Researcher: The target is a SURP motif domain-containing protein from Bilateria, possibly just one domain of it: MPSIDVIQTPIEDGKLTTEEVPTTKPSIGIIYPPPEVRNIVDKTASFVARNGPEFENRIRQNEVNNPKFNFLQPTDAYHGYYQHKVEEFKQGRGTL

The starting binder is a nanobody, numbered sequentially along its chain rather than by an antibody scheme: QVQLVESGGGLVQPGGSLRLSCAASGSIDDIYGMGWYRQAPGKQRELVAHITTFGITKYADSVKGRFTISRDNAKNTVYLQMNSLKPEDTAVYYCNEVRAEGLLHPSRYDPGYGSWGQGTQVTVSS

In silico complex, binder last:
Amino acid sequence: MPSIDVIQTPIEDGKLTTEEVPTTKPSIGIIYPPPEVRNIVDKTASFVARNGPEFENRIRQNEVNNPKFNFLQPTDAYHGYYQHKVEEFKQGRGTL
Amino acid sequence: QVQLVESGGGLVQPGGSLRLSCAASGSIDDIYGMGWYRQAPGKQRELVAHITTFGITKYADSVKGRFTISRDNAKNTVYLQMNSLKPEDTAVYYCNEVRAEGLLHPSRYDPGYGSWGQGTQVTVSS
């Protein structure tokens, strides 16, 4: 059963009940970070997917003065990409 | 469980250099960081250098500018390049890892939350 039918066909307005990440297509509204930022984002997303939101809060606190972690803030341009990667890792589809 | 194997210690004269290695194996996917601690006779174990999986480093003030910690992700190995060694650097050097779950505890770098190597002796003798 190919996963492409699940992630490619959601009608955005029909899928925004309570699940913002699964209905947001990567090519719509998600800004793809350059490689130097992406490595940090992907690794952080993998850790958060495994360890839960308390780990995310701890990293945010520990790296509050580190611009490389600005993606943890909802207002950052790469926050949407980060959230998408967290969901991918939770579903077992992420790669580092 | 993570296993840590240290190497590279030895006897060196003041002003000399050594490079320590620490190879990690086992359940390594959740390692948040790895580092080096040292313990001289009669003293408490102290942090020397630490590197996170993101490449962020931290050094004790006593070694800044002389020691460099680095990580080879492909080999899951952390290195400590020790230059300009002094007699006060004489100690057993221990590798330690901190797992991601250790960050959920109040003392996230507490040695009780990670694995330790058996130690490698560094002796700087004039």

How does it sit on the target?

Modeller: The prediction cannot place it with any confidence. Every structure and binding effect here, however plausible, is computed rather than measured.

Researcher: What happens with D30N in CDR1 and L104I in CDR3?

Modeller: The modelled interface improves, and a definite pose appears. N30 hydrogen-bonds to target R50 and N51, while I104 rests against target E54 and F55. An amide can both donate and accept hydrogen bonds, and isoleucine suits an aromatic neighbour, though neither swap can take the credit alone. Both carry forward.

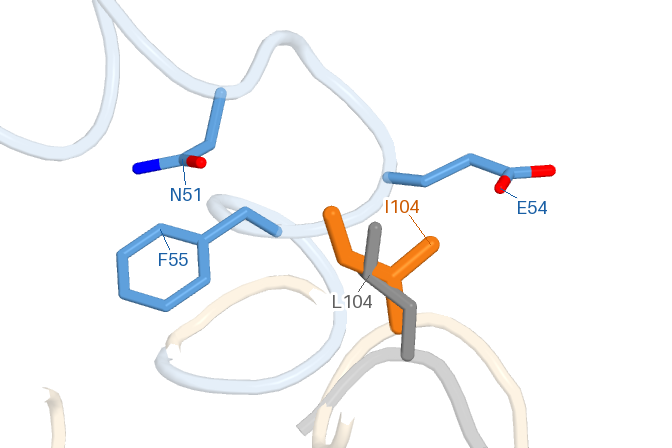
L104I beside target N51, E54 and F55, with the old side chain gray, the new one orange and target residues blue. Throughout, dashed lines are the polar contacts of just the one model drawn; the text follows the consensus of the predictions, so the two can differ.

Researcher: And I31L with I104A?

Modeller: That variant scores far below the best design so far and has no reliable pose. Binder I31 only grazes target F47, whereas I104 lies against target E54 and F55. Shrinking it to alanine probably removes useful packing, although I31L may contribute.

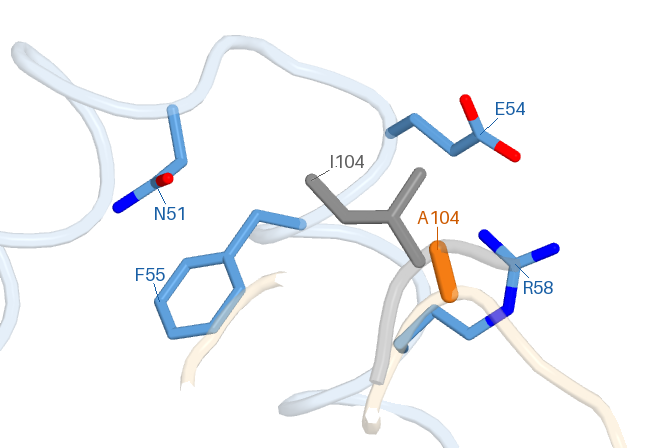
I104A with target N51, E54, F55 and R58.

Researcher: What about Y32F together with F54L in CDR2?

Modeller: The modelled interface deteriorates sharply, leaving the placement uncertain. Before the swaps, binder Y32 meets target F55 and I59, and binder F54 nestles among target I40, K43, T44 and F69. One swap removes a hydroxyl and the other a whole ring, and this pair cannot separate their effects.

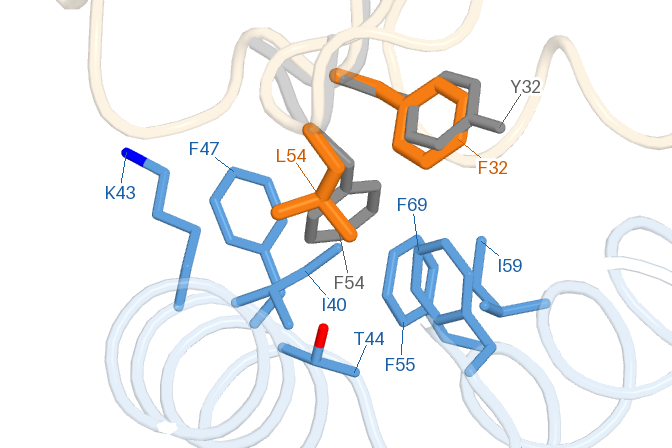
F54L and Y32F laid onto the earlier pose, with target I40, K43, T44, F47, F55, I59 and F69.

Researcher: Suppose F54L comes with G55D instead.

Modeller: It scores about level with the best design so far. L54 keeps target K43, T44 and F69 but loses I40. Binder G55 has no lasting contact, while D55 forms a salt bridge with target K43. Binder I56 also gains target E63, but N30 loses its hydrogen bond to target R50, and T53 its packing against target K43. Gains and losses may cancel, and neither swap is kept.

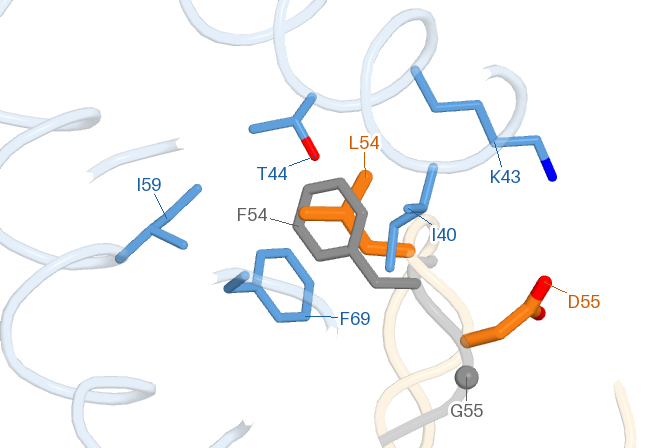
F54L and G55D near target I40, K43, T44, I59 and F69.

Researcher: And F54L with I56V?

Modeller: This one scores below the best design so far, with no dependable pose. Binder F54 and I56 both lean on target F69, so making both smaller plausibly leaves that ring poorly covered.

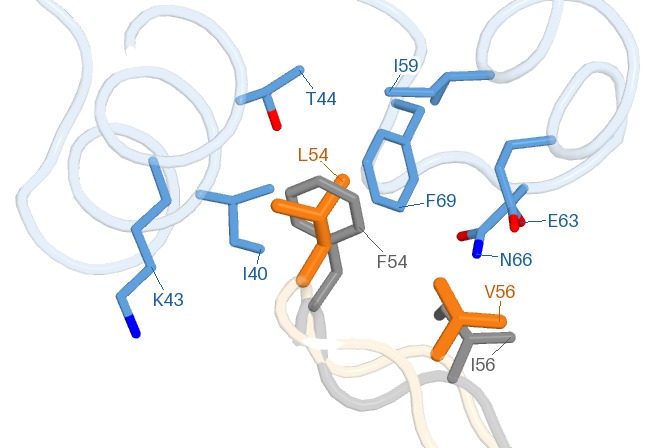
F54L and I56V with target I40, K43, T44, I59, E63, N66 and F69.

Researcher: How do T53Y and F54H fare?

Modeller: The modelled interface deteriorates severely, and the binder has no settled position. T53 normally hydrogen-bonds to target K43 and fits against K43 and F47, where tyrosine may be too bulky. Histidine also puts a more polar ring among the largely nonpolar neighbours of binder F54. Either could be responsible.

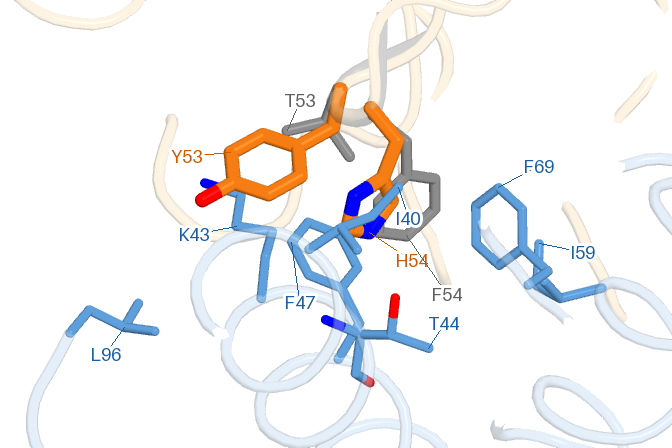
T53Y and F54H laid onto the earlier pose, with target I40, K43, T44, F47, I59, F69 and L96.

Researcher: What does F54L do alongside L103V in CDR3?

Modeller: The variant scores far below the best design so far, again without a trustworthy pose. Binder L103 lies against target F55, R58 and I59, so these swaps trim two hydrophobic contacts at once. Leucine at 54 recurs in several poor variants, which makes it a suspect.

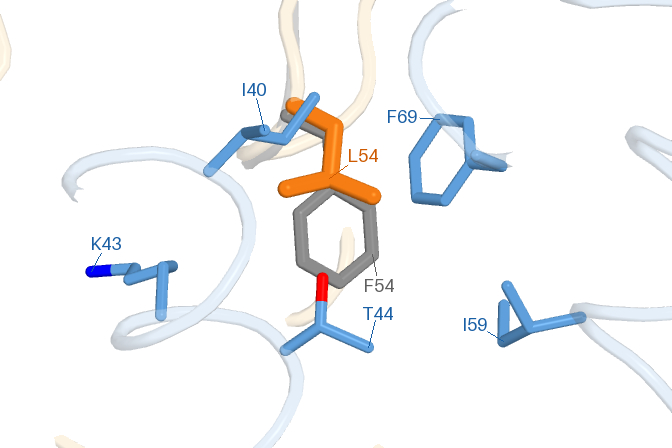
F54L laid onto the earlier pose, with target I40, K43, T44, I59 and F69.

Researcher: Then what of F54W, L103V and S107G together?

Modeller: With these, the modelled interface improves. W54 packs against target K43, T44 and F69, losing I40 but adding a hydrogen bond to T44. Tryptophan offers a broad face and a ring NH, which may suit this partly polar patch. V103 keeps target F55 and R58, loses I59 and gains a backbone hydrogen bond to R58. Binder T53 gains one to target K43. Neither serine nor glycine at 107 makes a stable contact. All three carry forward and share the credit.

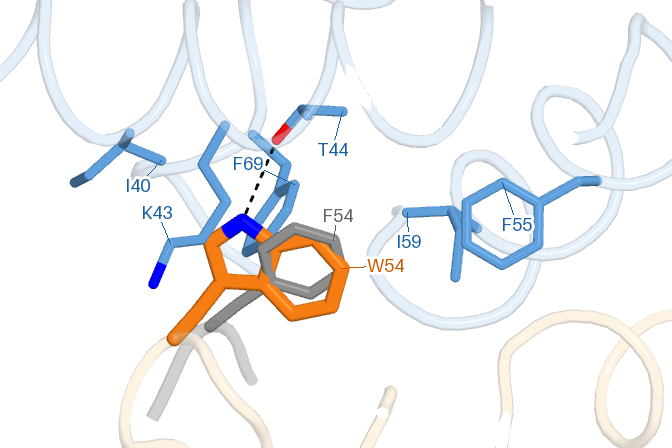
F54W among target I40, K43, T44, F55, I59 and F69.

Researcher: What about D29S in CDR1, with I104L?

Modeller: It scores below the best design so far, and the contacts don't explain why. S29 retains the backbone hydrogen bond that D29 makes to target R50. L104 still meets target E54 and F55, and even adds a backbone hydrogen bond to R58. Losing a negative charge near R50, or changing the branching at 104, might matter.

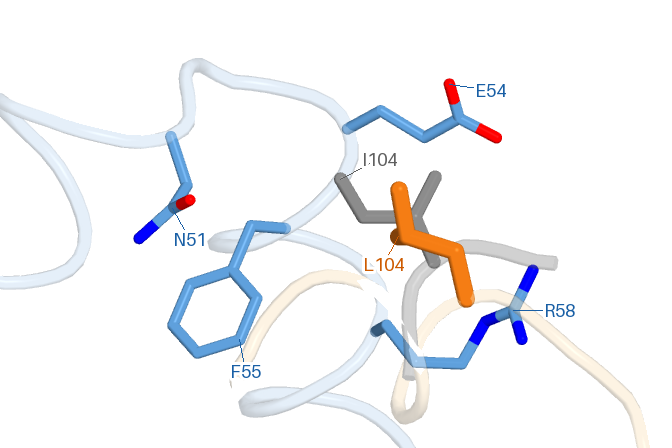
I104L with target N51, E54, F55 and R58.

Researcher: And P106Y on its own, in CDR3?

Modeller: The modelled interface improves, so Y106 stays. The proline only brushes target R58, and the tyrosine has no persistent target contact, but binder R108 now packs against target N62. The benefit is probably indirect: replacing proline frees the backbone and may let the loop settle differently.

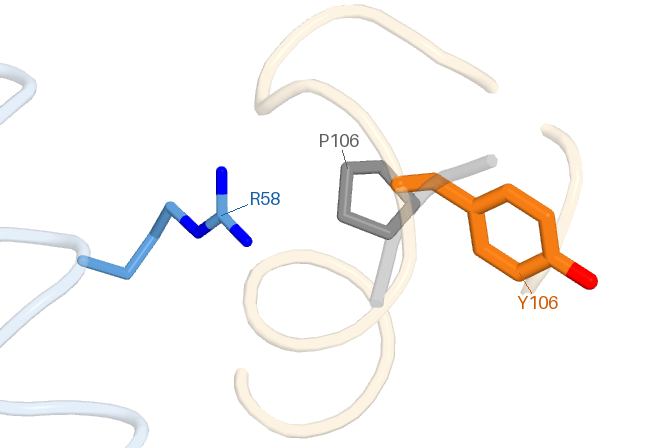
P106Y and target R58.

Researcher: What comes of Y32F with R108S?

Modeller: The pair scores above the best design so far, and both are kept. F32 holds target F55, as the tyrosine does, and adds F47. R108's salt bridge to target E63 goes, along with its packing and hydrogen bond at N62, which S108 scarcely reaches. However, binder Y109 now lies against target I59 and N62 and hydrogen-bonds to E63, perhaps because serine leaves it room. Meanwhile, binder T53 loses its hydrogen bonds to target K43, and W54 its packing on T44. Since Y32F is tolerated here, F54L looks the likelier problem in their earlier pairing.

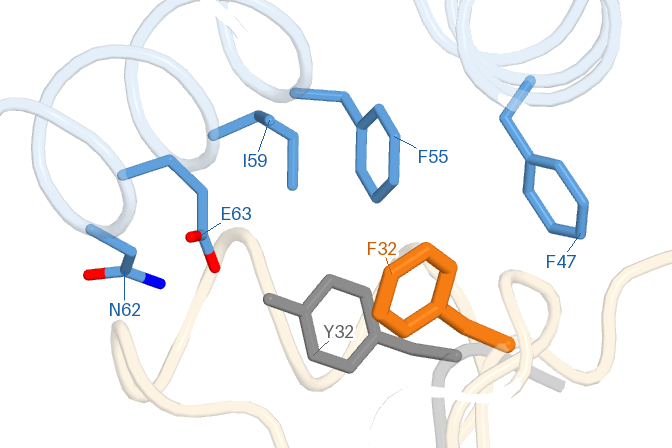
Y32F with target F47, F55, I59, N62 and E63.

Researcher: How about T53A and G55D?

Modeller: The modelled interface is essentially unchanged, and neither is adopted. A53 packs against target F47 as threonine does, and adds a backbone hydrogen bond to K43. D55, like the glycine, finds no steady partner, and binder I56 loses target F69. The threonine hydroxyl seems dispensable at this stage.

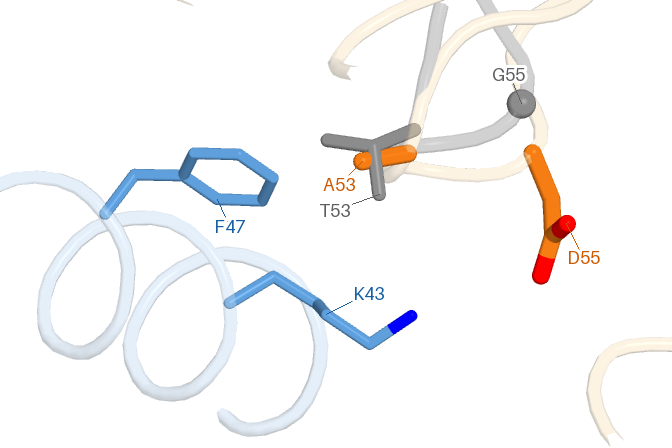
T53A and G55D near target K43 and F47.

Researcher: What does W54L do alone?

Modeller: The modelled interface deteriorates greatly, and the pose becomes uncertain. In the best design so far, W54 spans target I40, I59 and F69 and hydrogen-bonds to T44. Leucine has less surface and no side-chain donor. As a lone swap, this is the clearest sign that the tryptophan matters.

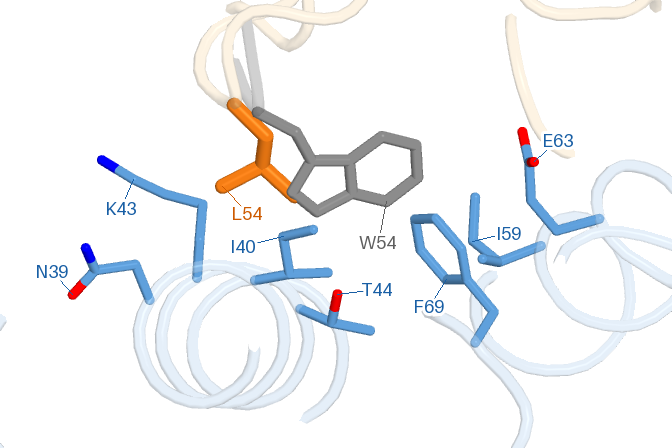
W54L laid onto the earlier pose, with target N39, I40, K43, T44, I59, E63 and F69.

Researcher: And S108T?

Modeller: It scores about the same, so serine remains. Both side chains make only glancing contact with target N62, and the extra methyl apparently has little to do.

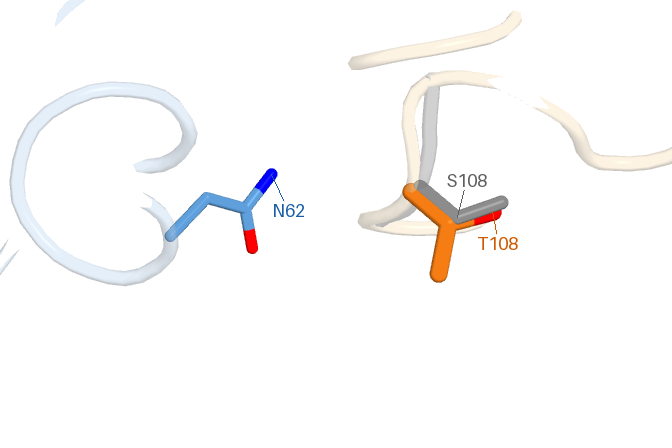
S108T beside target N62.

Researcher: What if W54L is paired with G55D?

Modeller: That variant scores roughly level with the best design so far, and isn't carried forward. L54 sits against target K43, T44 and F69, giving up the tryptophan's hydrogen bond and its contacts with I40 and I59. Binder F32, I56 and V103 gain target I59, E63 and R58 respectively, while N30 stops packing on R50. Compared with W54L alone, D55 rescues the predicted binding. Yet it has no consistent target contact here, so the earlier salt bridge cannot be the whole explanation. It might influence the loop's shape.

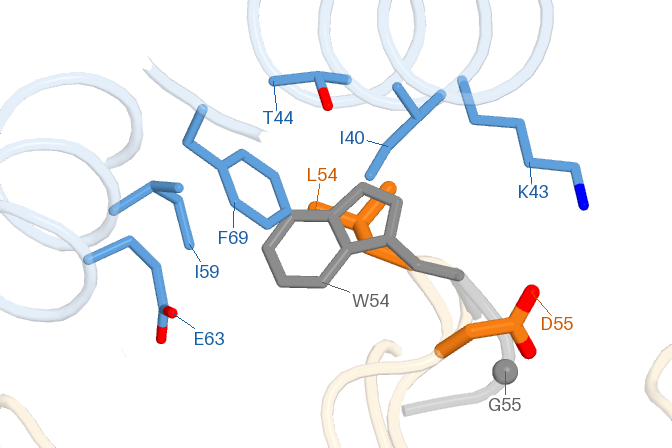
W54L and G55D with target I40, K43, T44, I59, E63 and F69.

Researcher: And I31V, T53V and G107A together?

Modeller: The modelled interface holds about steady, and none is retained. V31 skims target F47 just as isoleucine does. V53 keeps F47 and adds packing on target K43. A107 trades glycine's backbone hydrogen bond to target N62 for packing against R58. These modest changes seem tolerated as a group.

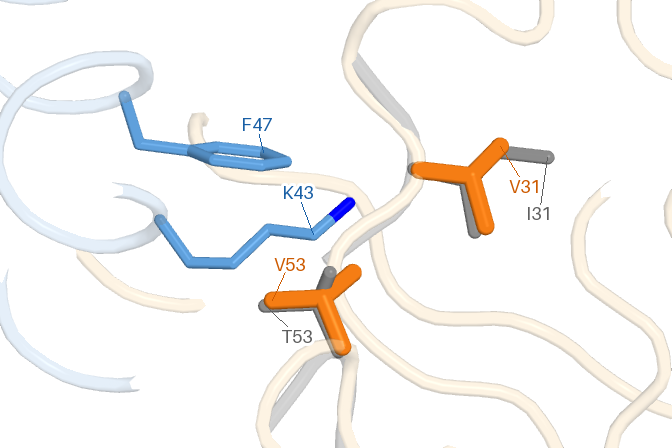
I31V and T53V near target K43 and F47.

Researcher: Which design is best overall?

Modeller: The one carrying D30N, Y32F, F54W, L103V, L104I, P106Y, S107G and R108S. It scores far above the start and has a confidently predicted interface.

Its sequence is: QVQLVESGGGLVQPGGSLRLSCAASGSIDNIFGMGWYRQAPGKQRELVAHITTWGITKYADSVKGRFTISRDNAKNTVYLQMNSLKPEDTAVYYCNEVRAEGVIHYGSYDPGYGSWGQGTQVTVSS

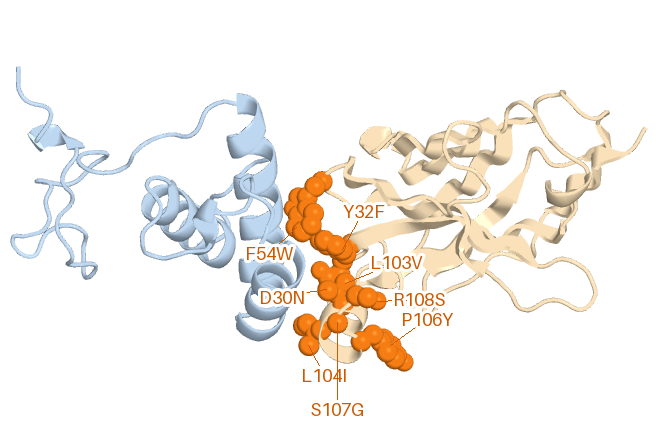
The final complex, with the target pale blue, the binder pale orange and side chains that differ from the start as orange spheres.

Researcher: So what does this target want from a binder?

Modeller: The predictions favor hydrophobic cover over a mostly helical surface, supported by hydrogen bonds. In CDR2, that means a large aromatic such as W54, reaching target I40, I59 and the loop residue F69 and bonding to T44, with I56 also against F69. Target F47 and F55 take nonpolar side chains: binder F32 and A100 touch both, while V103 and I104 meet F55. A small residue at binder 53, whether threonine, alanine or valine, fits against F47.

Among the polar contacts, the predictions favor an amide at binder 30 for target R50 and N51, and Y109 across target I59, N62 and E63, with serine or threonine before it. The backbones of binder D29, I104 and G107 bond to target R50, R58 and N62 respectively. Tyrosine is preferred to proline at 106, despite making no steady contact.

They disfavor leucine at binder 54 unless D55 accompanies it, and even that pair only breaks even. Tyrosine at 53, histidine at 54 and alanine at 104 also look risky, though each appears only with another swap. Nor is a salt bridge a goal in itself: one variant gains one without benefit, and another loses one while its modelled interface improves.